# A minibinder against a bacterial DUF1667 domain-containing protein

The binder covers a surface of this DUF1667 protein made of several strands, their adjoining loops and a helical patch, where nonpolar side chains mix with serines, threonine and arginines.

Target sequence: MSTRELTCVVCPGGCTIVVDVDNDETPVVTRIQGNNCPRGEAWARQEVENPMRTIASSVPVRGGDFPLVSVRTRRPIPLTKIREVMEEIRTLSLEAPVEIGSVVLASPAGCDTEVVATRRVKAAAPCAGA

Starting binder, 89 residues: QGYFSKKEMEKKLAKRSKKAARIFKKILKEFKIENPGPIGHKKYPYMVVLKKSSDKKVISFAKKYNLYYMFDEETGKWHLNFTKANFKR

Modelled complex:
């Protein structure tokens, strides 16, 4: 059994939440204290038992005015899925132009989210041989 | 491999170049980061996303250490990428 202290991110107030945990490897929350609302309690339980993260990366772009484009998961994914999702992203190569919000992966590692471009990359002007 | 912990990233960089590893340690001193790891690009083999940081501070740092830098317009976060220069002796 262990105790963890979290700073709640649900509201601007930033409540300090103390969470008692039964098992560190497969955490099960046994007690939550210090939350000011039900949303803080739910957030703390999820953060301990099934932490979720939005992740971001860069992807090669061919024929663009920049060699890379930033991408991110549109929704958070389980911490345990991050390596698989990043590996799928690492295999991508895009062709310019790339628009903000373009879906580059529909359901990486089976997660309920897309991966989307977060920056525009314009097509490079043709190299004028003249 | 995909996403690395900070320690994994330090180890991977140090295997290729002590210079790159030192630059990463300086990044950790100057910024809060997320998502360090490799990307599928020969020129830009590793990237780091910076948490909210001053634009001027990021650009100055990136220029000083010959890092490629890119602003993510949706998140408002800077991406830094290691370049070939960071692995040369």
């Amino acid at each position: 059994m262990s105790t963890r202290e979290l700073t709640c991110v649900v509201c601007p107030g930033g409540c300090t939440i103390v969470v008692d945990v039964d098992n560190d490897e497969t955490p099960v929350v046994t007690r939550i204290q210090g939350n000011n609302c039900p949303r803080g309690e739910a957030w703390a339980r999820q953060e301990v038992e099934n932490p979720m993260r939005t992740i971001a990366s860069s992807v090669p772009v061919r024929g663009g005015d920049f060699p890379l484009v930033s991408v991110r998961t549109r929704r958070p994914i389980p911490l345990t899925k991050i390596r698989e999702v990043m590996e799928e992203i690492r295999t991508l190569s895009l062709e310019a132009p790339v628009e903000i919000g373009s879906v580059v992966l529909a359901s990486p590692a089976g997660c309920d989210t897309e991966v989307v471009a977060t920056r525009r990359v314009k097509a490079a002007a043709p190299c004028a041989g003249a | 491999q995909g996403y690395f912990s900070k320690k994994e990233m330090e180890k991977k960089l140090a295997k290729r170049s002590k210079k790159a590893a030192r630059i990463f340690k300086k990044i950790l001193k100057e910024f809060k980061i997320e998502n360090p790891g490799p990307i599928g690009h020969k020129k830009y083999p590793y990237m780091v996303v910076l948490k909210k940081s001053s634009d001027k501070k990021v650009i100055s740092f990136a220029k000083k250490y010959n890092l490629y830098y890119m602003f993510d317009e949706e998140t408002g976060k800077w991406h830094l990428n290691f370049t070939k220069a960071n692995f040369k002796r």

All structures here are computed rather than measured, as is every verdict on whether binding rises, falls or holds. Each candidate is made from the parent, the best design so far, and is compared with it.

## The third strand and neighboring loops

Variant E74I raises predicted affinity relative to the parent. In the loop after the binder's third strand, E74 forms a salt bridge with target R72, lies against target I100 and T118, and shares a backbone hydrogen bond with T118. Isoleucine keeps only the packing on T118, while binder M70 gains contact with target F66 and binder T75 with target R72. A nonpolar side chain may let the loop settle well enough to outweigh the lost salt bridge. E74I is carried forward.

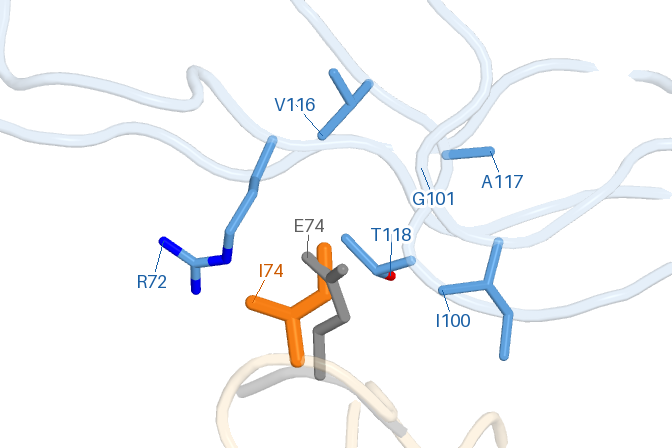
E74I near target R72, I100 and T118, with the old side chain in gray, the new one in orange and target residues in blue. Here and below, any dashes link polar atoms that lie close in one sampled model; the description keeps to bonds found in a majority of the models.

With Y68R+D72Y, the modelled complex seems far more loosely bound. Both positions lie in the binder's third strand, where Y68 rests on target F66, P67 and L68, and D72 makes a salt bridge to target R72 and a hydrogen bond to target T118. The candidate cannot be placed reliably on the target. Putting a charge against a nonpolar patch and removing a charge pair are both plausible causes.

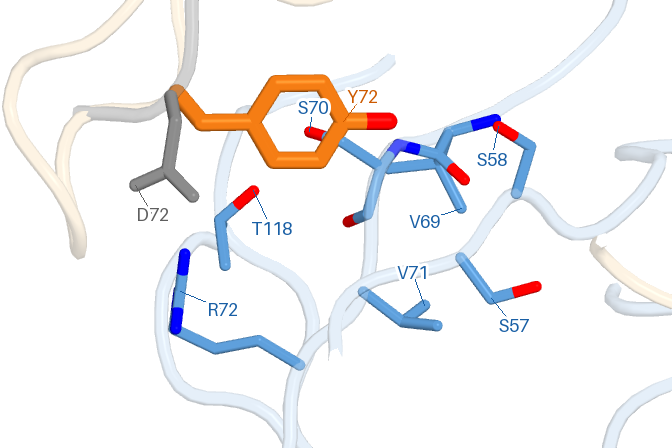
D72Y laid onto the parent's pose, near target S70, R72 and T118.

I74L, placed in the parent, seems inconsequential for predicted binding. Leucine keeps the loop's contact with target T118 and also reaches target I100. Either aliphatic shape appears to fit, and the parent keeps isoleucine.

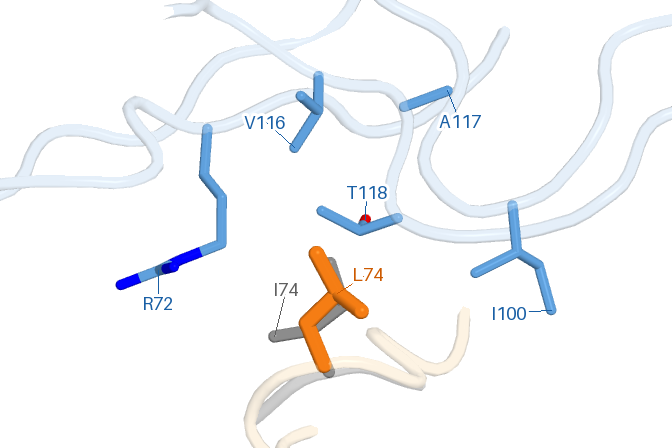
I74L beside target I100 and T118.

Q1D+Y44I is flagged as a possible neutral change in computed affinity. At the binder's N-terminus, Q1 grazes target R53, and aspartate finds no lasting partner. At binder loop position 44, isoleucine lies against target L68 as tyrosine does, which suggests that the ring is dispensable. Binder M70 loses contact with target S70, and neither substitution is kept.

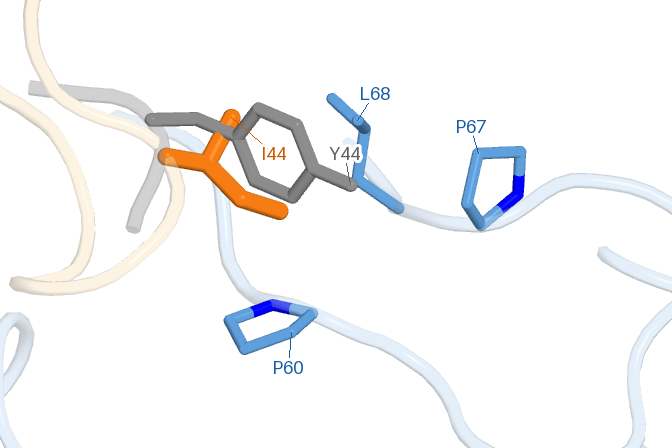
Y44I near target P60, P67 and L68.

Variant D72N sharply lowers predicted affinity. The parent's aspartate pairs with target R72 and hydrogen bonds to target T118, whereas asparagine yields no trustworthy bound arrangement. Asparagine is nearly the same size and can still form hydrogen bonds, so the negative charge is probably what matters at this strand position.

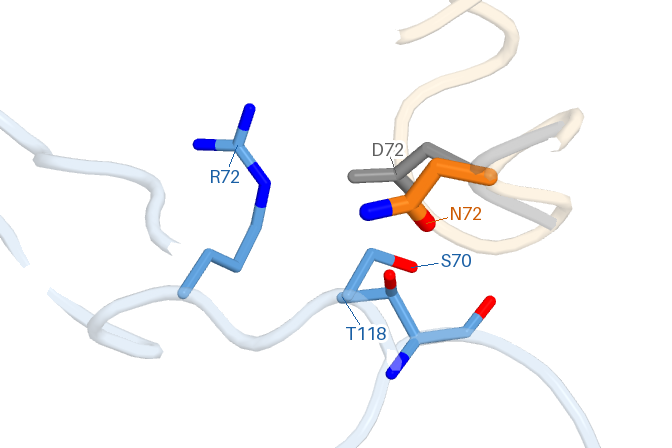
D72N laid onto the parent's pose, with target S70, R72 and T118.

With M70L, the modelled complex seems just as tightly bound. From the middle of the binder's third strand, methionine and leucine both cover target F66, L68, V69, S70 and R119, so leucine appears to supply equivalent nonpolar bulk. A new hydrogen bond from the backbone of binder G40 to target R90 brings no evident benefit, and methionine stays.

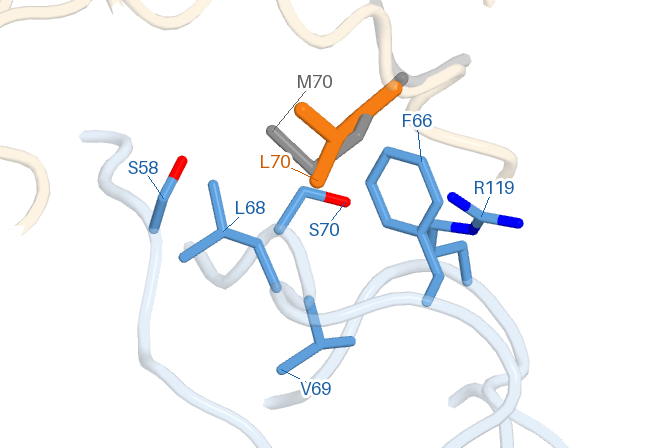
M70L against target F66, L68, V69, S70 and R119.

## The binder's C-terminus

R89Q appears to make no difference to predicted binding. Neither arginine nor glutamine holds a steady contact with the target from the end of the chain, which probably explains why the charge is expendable. The parent is unchanged.

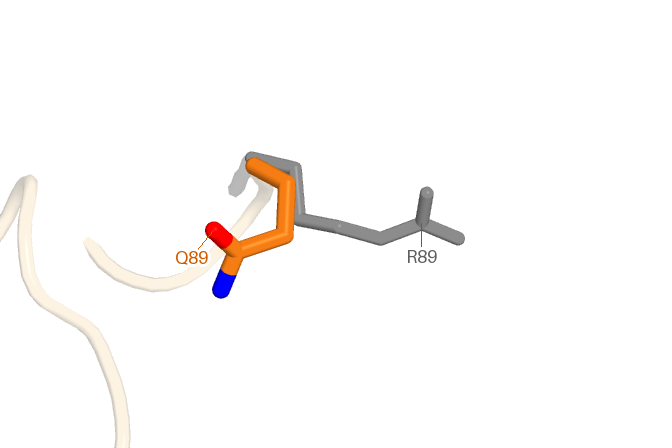
R89Q, with no target residue close enough to be drawn.

## The stretch from target F66 to target R119

N35Q+Y68L is flagged for a possible gain in computed affinity. Position 35, in the binder's first strand, has no steady target contact with either side chain in this comparison. At binder position 68, tyrosine touches target F66, P67 and L68, while leucine touches only F66. These contacts do not explain the gain, and neither substitution can be credited alone. Both are carried forward.

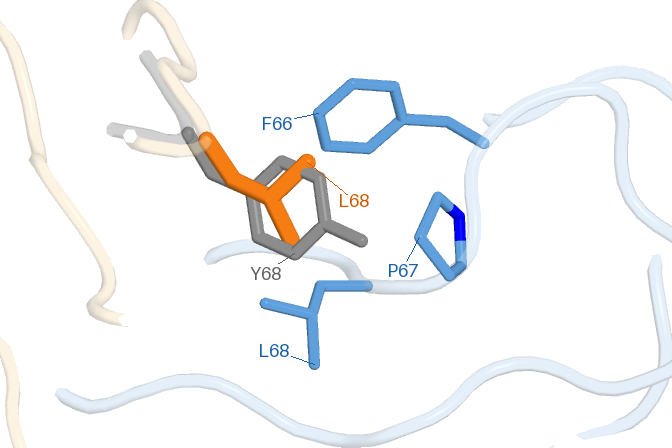
Binder Y68L beside target F66, P67 and L68.

Variant F71K+I74E matches the parent in predicted affinity. In the binder's third strand, F71 only brushes target S70, T118 and R119, whereas K71 makes a backbone hydrogen bond to R119. Glutamate at binder position 74 keeps isoleucine's packing on target I100 and T118 but loses that on target R72. Elsewhere, binder E73 gains a salt bridge with target R119, and binder H41 and M70 reach target T91 and S58, respectively. Gains and losses may cancel, and the pair is not adopted.

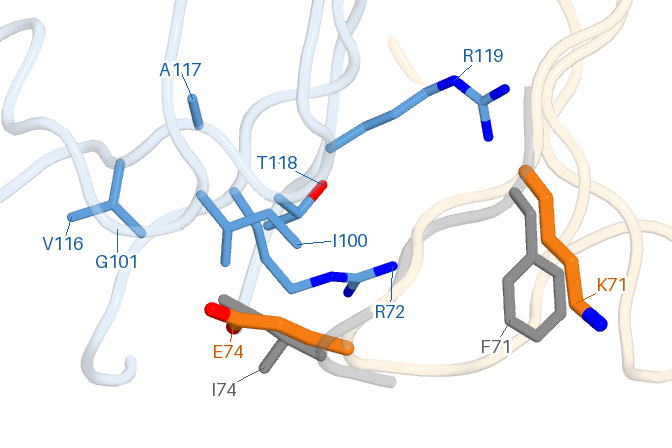
F71K+I74E near target R72, I100, T118 and R119.

With M70N+T75D, the modelled complex seems more loosely bound. Binder M70 spreads across target F66, L68, V69, S70 and R119, but asparagine retains only R119, to which it hydrogen bonds. In the binder's loop, D75 adds a salt bridge to threonine's contact with target R72, while binder E73 stops packing against target R119. Lost nonpolar coverage at position 70 is the likelier cause, although the two substitutions are not separated.

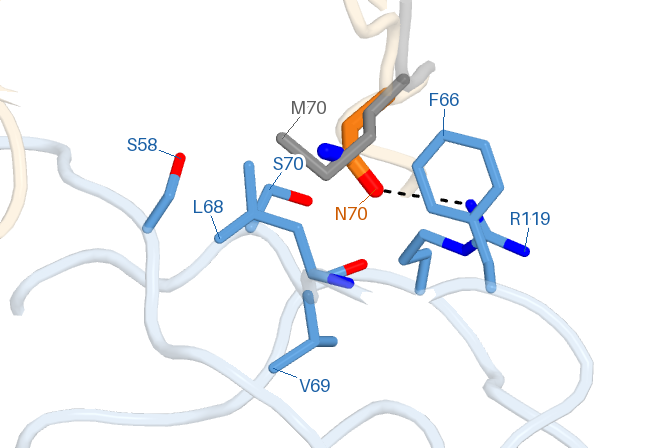
M70N facing target F66, L68, V69, S70 and R119.

F71K, placed alone in the parent, is predicted to favor binding. Phenylalanine's glancing contacts again give way to a backbone hydrogen bond with target R119. Binder E73 gains its salt bridge to R119 while leaving target I100, and binder M70 reaches target S58. Because the new bond uses the backbone, lysine may help by changing how the strand sits. The result also suggests that I74E cancels this benefit in the earlier pair. F71K is carried forward.

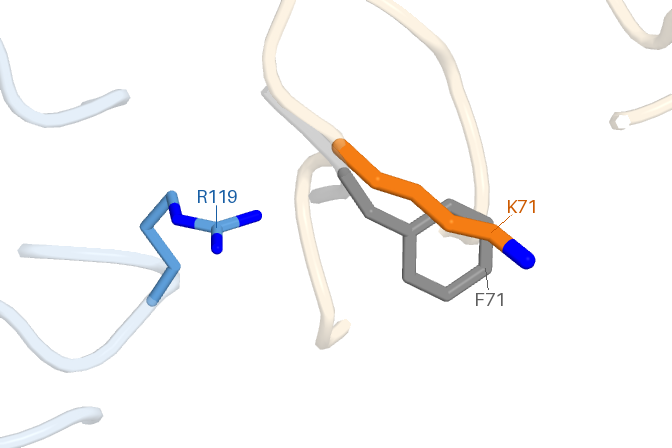
F71K beside target R119.

## The target's helical patch and the binder's periphery

P38S+K77S is flagged as possibly neutral for predicted affinity. In the binder's first strand, P38 leans on target R90, and serine makes a hydrogen bond to it instead. In the fourth strand, K77 puts a positive charge near target R72, whereas serine only skims that residue. Binder Y3 and E8 also gain polar contacts with target R83. These apparently helpful changes yield no net gain and are not kept.

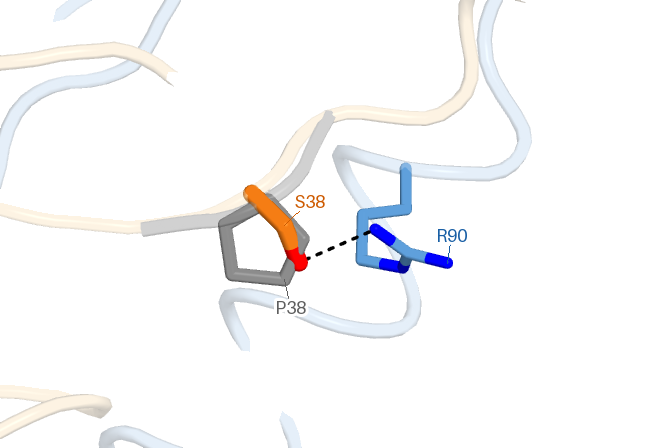
P38S beside target R90.

Variant Q1G leaves predicted affinity level with the parent's. Glutamine grazes target L79, and glycine grazes target R83 and R90. Such faint, shifting contacts suggest that the binder's first residue contributes little, and glutamine remains.

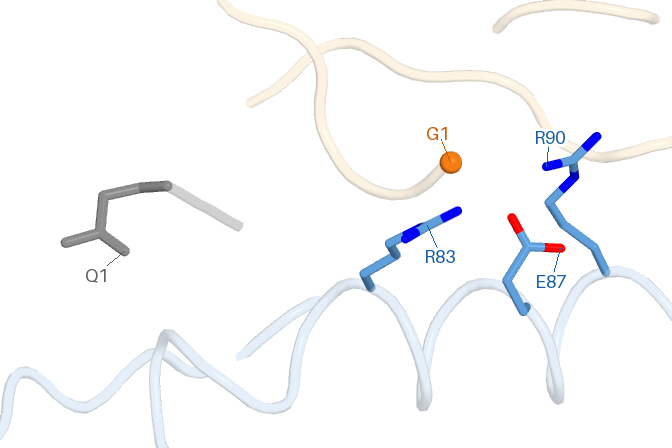
Q1G, with the parent laid onto the new pose, near target R83, E87 and R90.

With K19R, the modelled complex seems no more or less tightly bound. The substitution preserves a positive charge in the binder's second helix, and neither side chain has a lasting target partner. It is not retained.

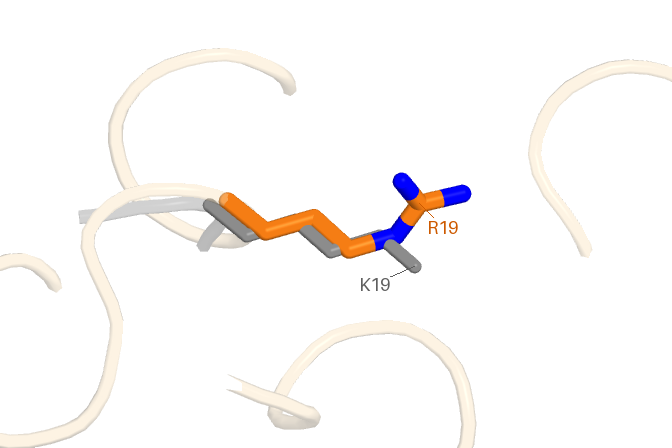
K19R, with no target residue near enough to show.

## The strand face around target S58, L68 and R72

I39L+M70Y seems to have little effect on predicted binding. Binder loop residue I39 rests on target S58 and L68, while leucine makes a backbone hydrogen bond to target S57. Tyrosine at binder position 70 covers methionine's footprint except for target V69, and hydrogen bonds to target S58. Binder H41 gains contacts with target R90 and T91, but binder P38, Y44 and L68 each lose some packing. An aromatic ring thus appears tolerable at position 70, at least in this pairing. The parent stands.

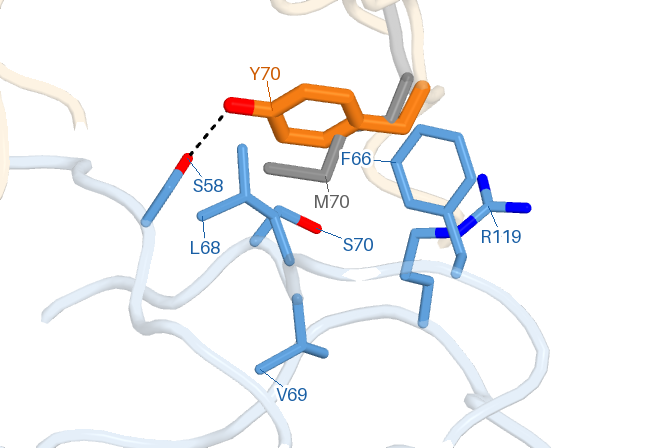
M70Y against target S58, F66, L68, S70 and R119.

N81F is flagged as possibly leaving computed affinity unchanged. In the binder's fourth strand, N81 hydrogen bonds to target S58 and touches target L68, and phenylalanine packs against both. Binder H41 and I74 gain hydrogen bonds to the target backbone, while binder I39, L68 and M70 lose some packing. The ring may simply take over surface from its neighbors, and it is not kept.

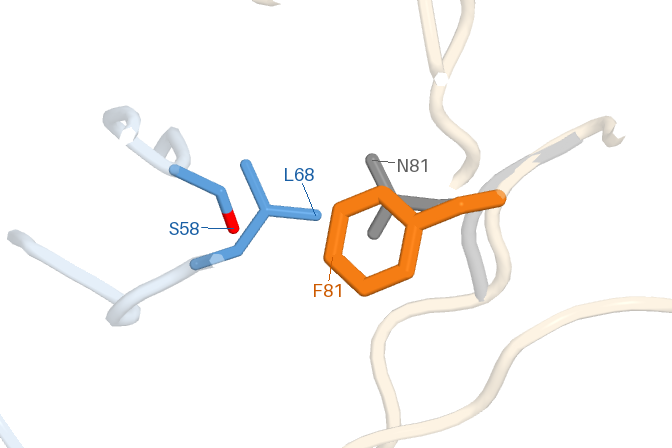
N81F beside target S58 and L68.

Variant H41V+D72W greatly reduces predicted affinity. In the parent, loop residue H41 lies on target P60 and L68, and D72 engages target R72 and T118. The candidate has no dependable placement from which to read new contacts. Loss of the aspartate's charge could suffice, as D72N suggests, so the effect of H41V remains unknown.

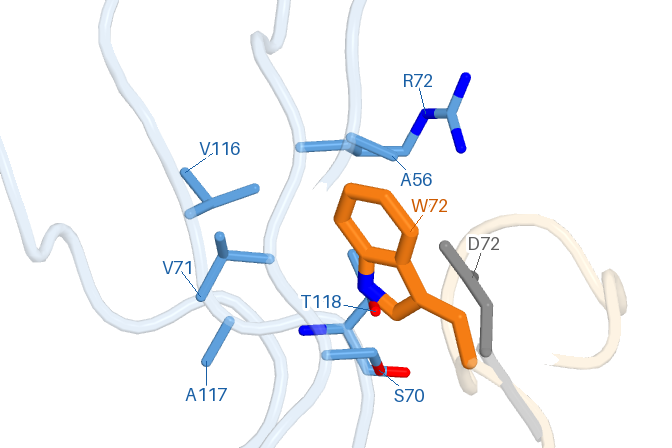
D72W laid onto the parent's pose, near target S70, R72 and T118.

With I74Y+N81K, the modelled complex seems much more loosely bound. Tyrosine keeps isoleucine's contacts with target I100 and T118 and adds target V116. Lysine still touches target L68 but lacks asparagine's hydrogen bond to target S58. Binder Y44 and T75 lose target P67 and R72, respectively, while binder P38 gains target M86. A charge beside nonpolar target L68 may be costly, or the ring may displace the binder's loop, and this pair cannot distinguish the two.

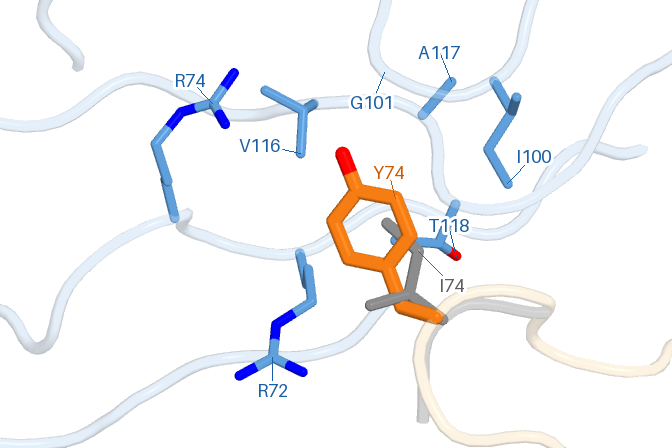
I74Y among target R72, I100, V116 and T118.

## The binder's N-terminus

Q1E+G2V appears inconsequential for predicted binding. Binder position 1 brushes target L79 with either side chain. Binder G2 lightly touches target I82 and R83, while valine lightly touches target T54, I55 and I82. Binder P38 loses its contact with target R90. The terminus seems too loosely engaged to matter, and neither substitution is kept.

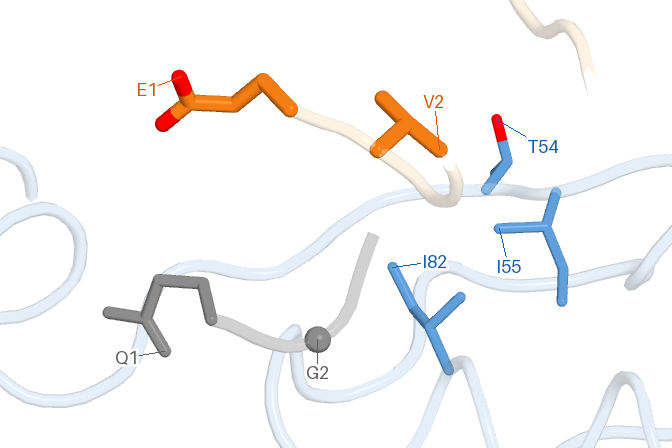
Q1E+G2V, with the parent laid onto the new pose, near target T54, I55 and I82.

## The whole interface

The best design carries N35Q+Y68L+F71K+I74 from its successive parents, with I74 coming from E74I. It is predicted to bind far better than the starting binder, and its interface is modelled with confidence. In this model, binder Q35 hydrogen bonds to the backbone of target A56, and binder L68 touches target F66, P67 and L68.

Best design: QGYFSKKEMEKKLAKRSKKAARIFKKILKEFKIEQPGPIGHKKYPYMVVLKKSSDKKVISFAKKYNLLYMKDEITGKWHLNFTKANFKR

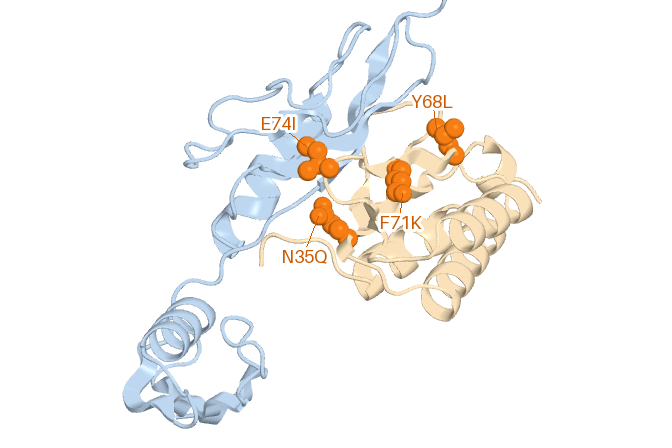
The whole complex, with the target in pale blue, the binder in pale orange and the side chains changed by N35Q+Y68L+F71K+E74I as orange spheres.

The predictions favor an interface carried by the binder's third strand and the loop after it. The clearest preference is for aspartate at binder position 72, facing target R72 and T118. Binder position 70 suits a sizeable hydrophobic side chain spread over target F66, L68 and S70, and position 74 suits isoleucine or leucine beside target I100 and T118. Lysine is favored over phenylalanine at binder position 71, where its backbone and the neighboring E73 engage target R119. Binder L68 and Q35 are favored as a pair, and position 81 accepts asparagine or phenylalanine.

The substitutions tried at the binder's termini and at position 19 offer no predicted gain. Above all, the predictions argue against removing the negative charge at binder position 72. Less certainly, because the evidence comes from paired substitutions, they also disfavor a small polar residue at 70, a positive charge at 68 or 81, and a bulky ring at 74.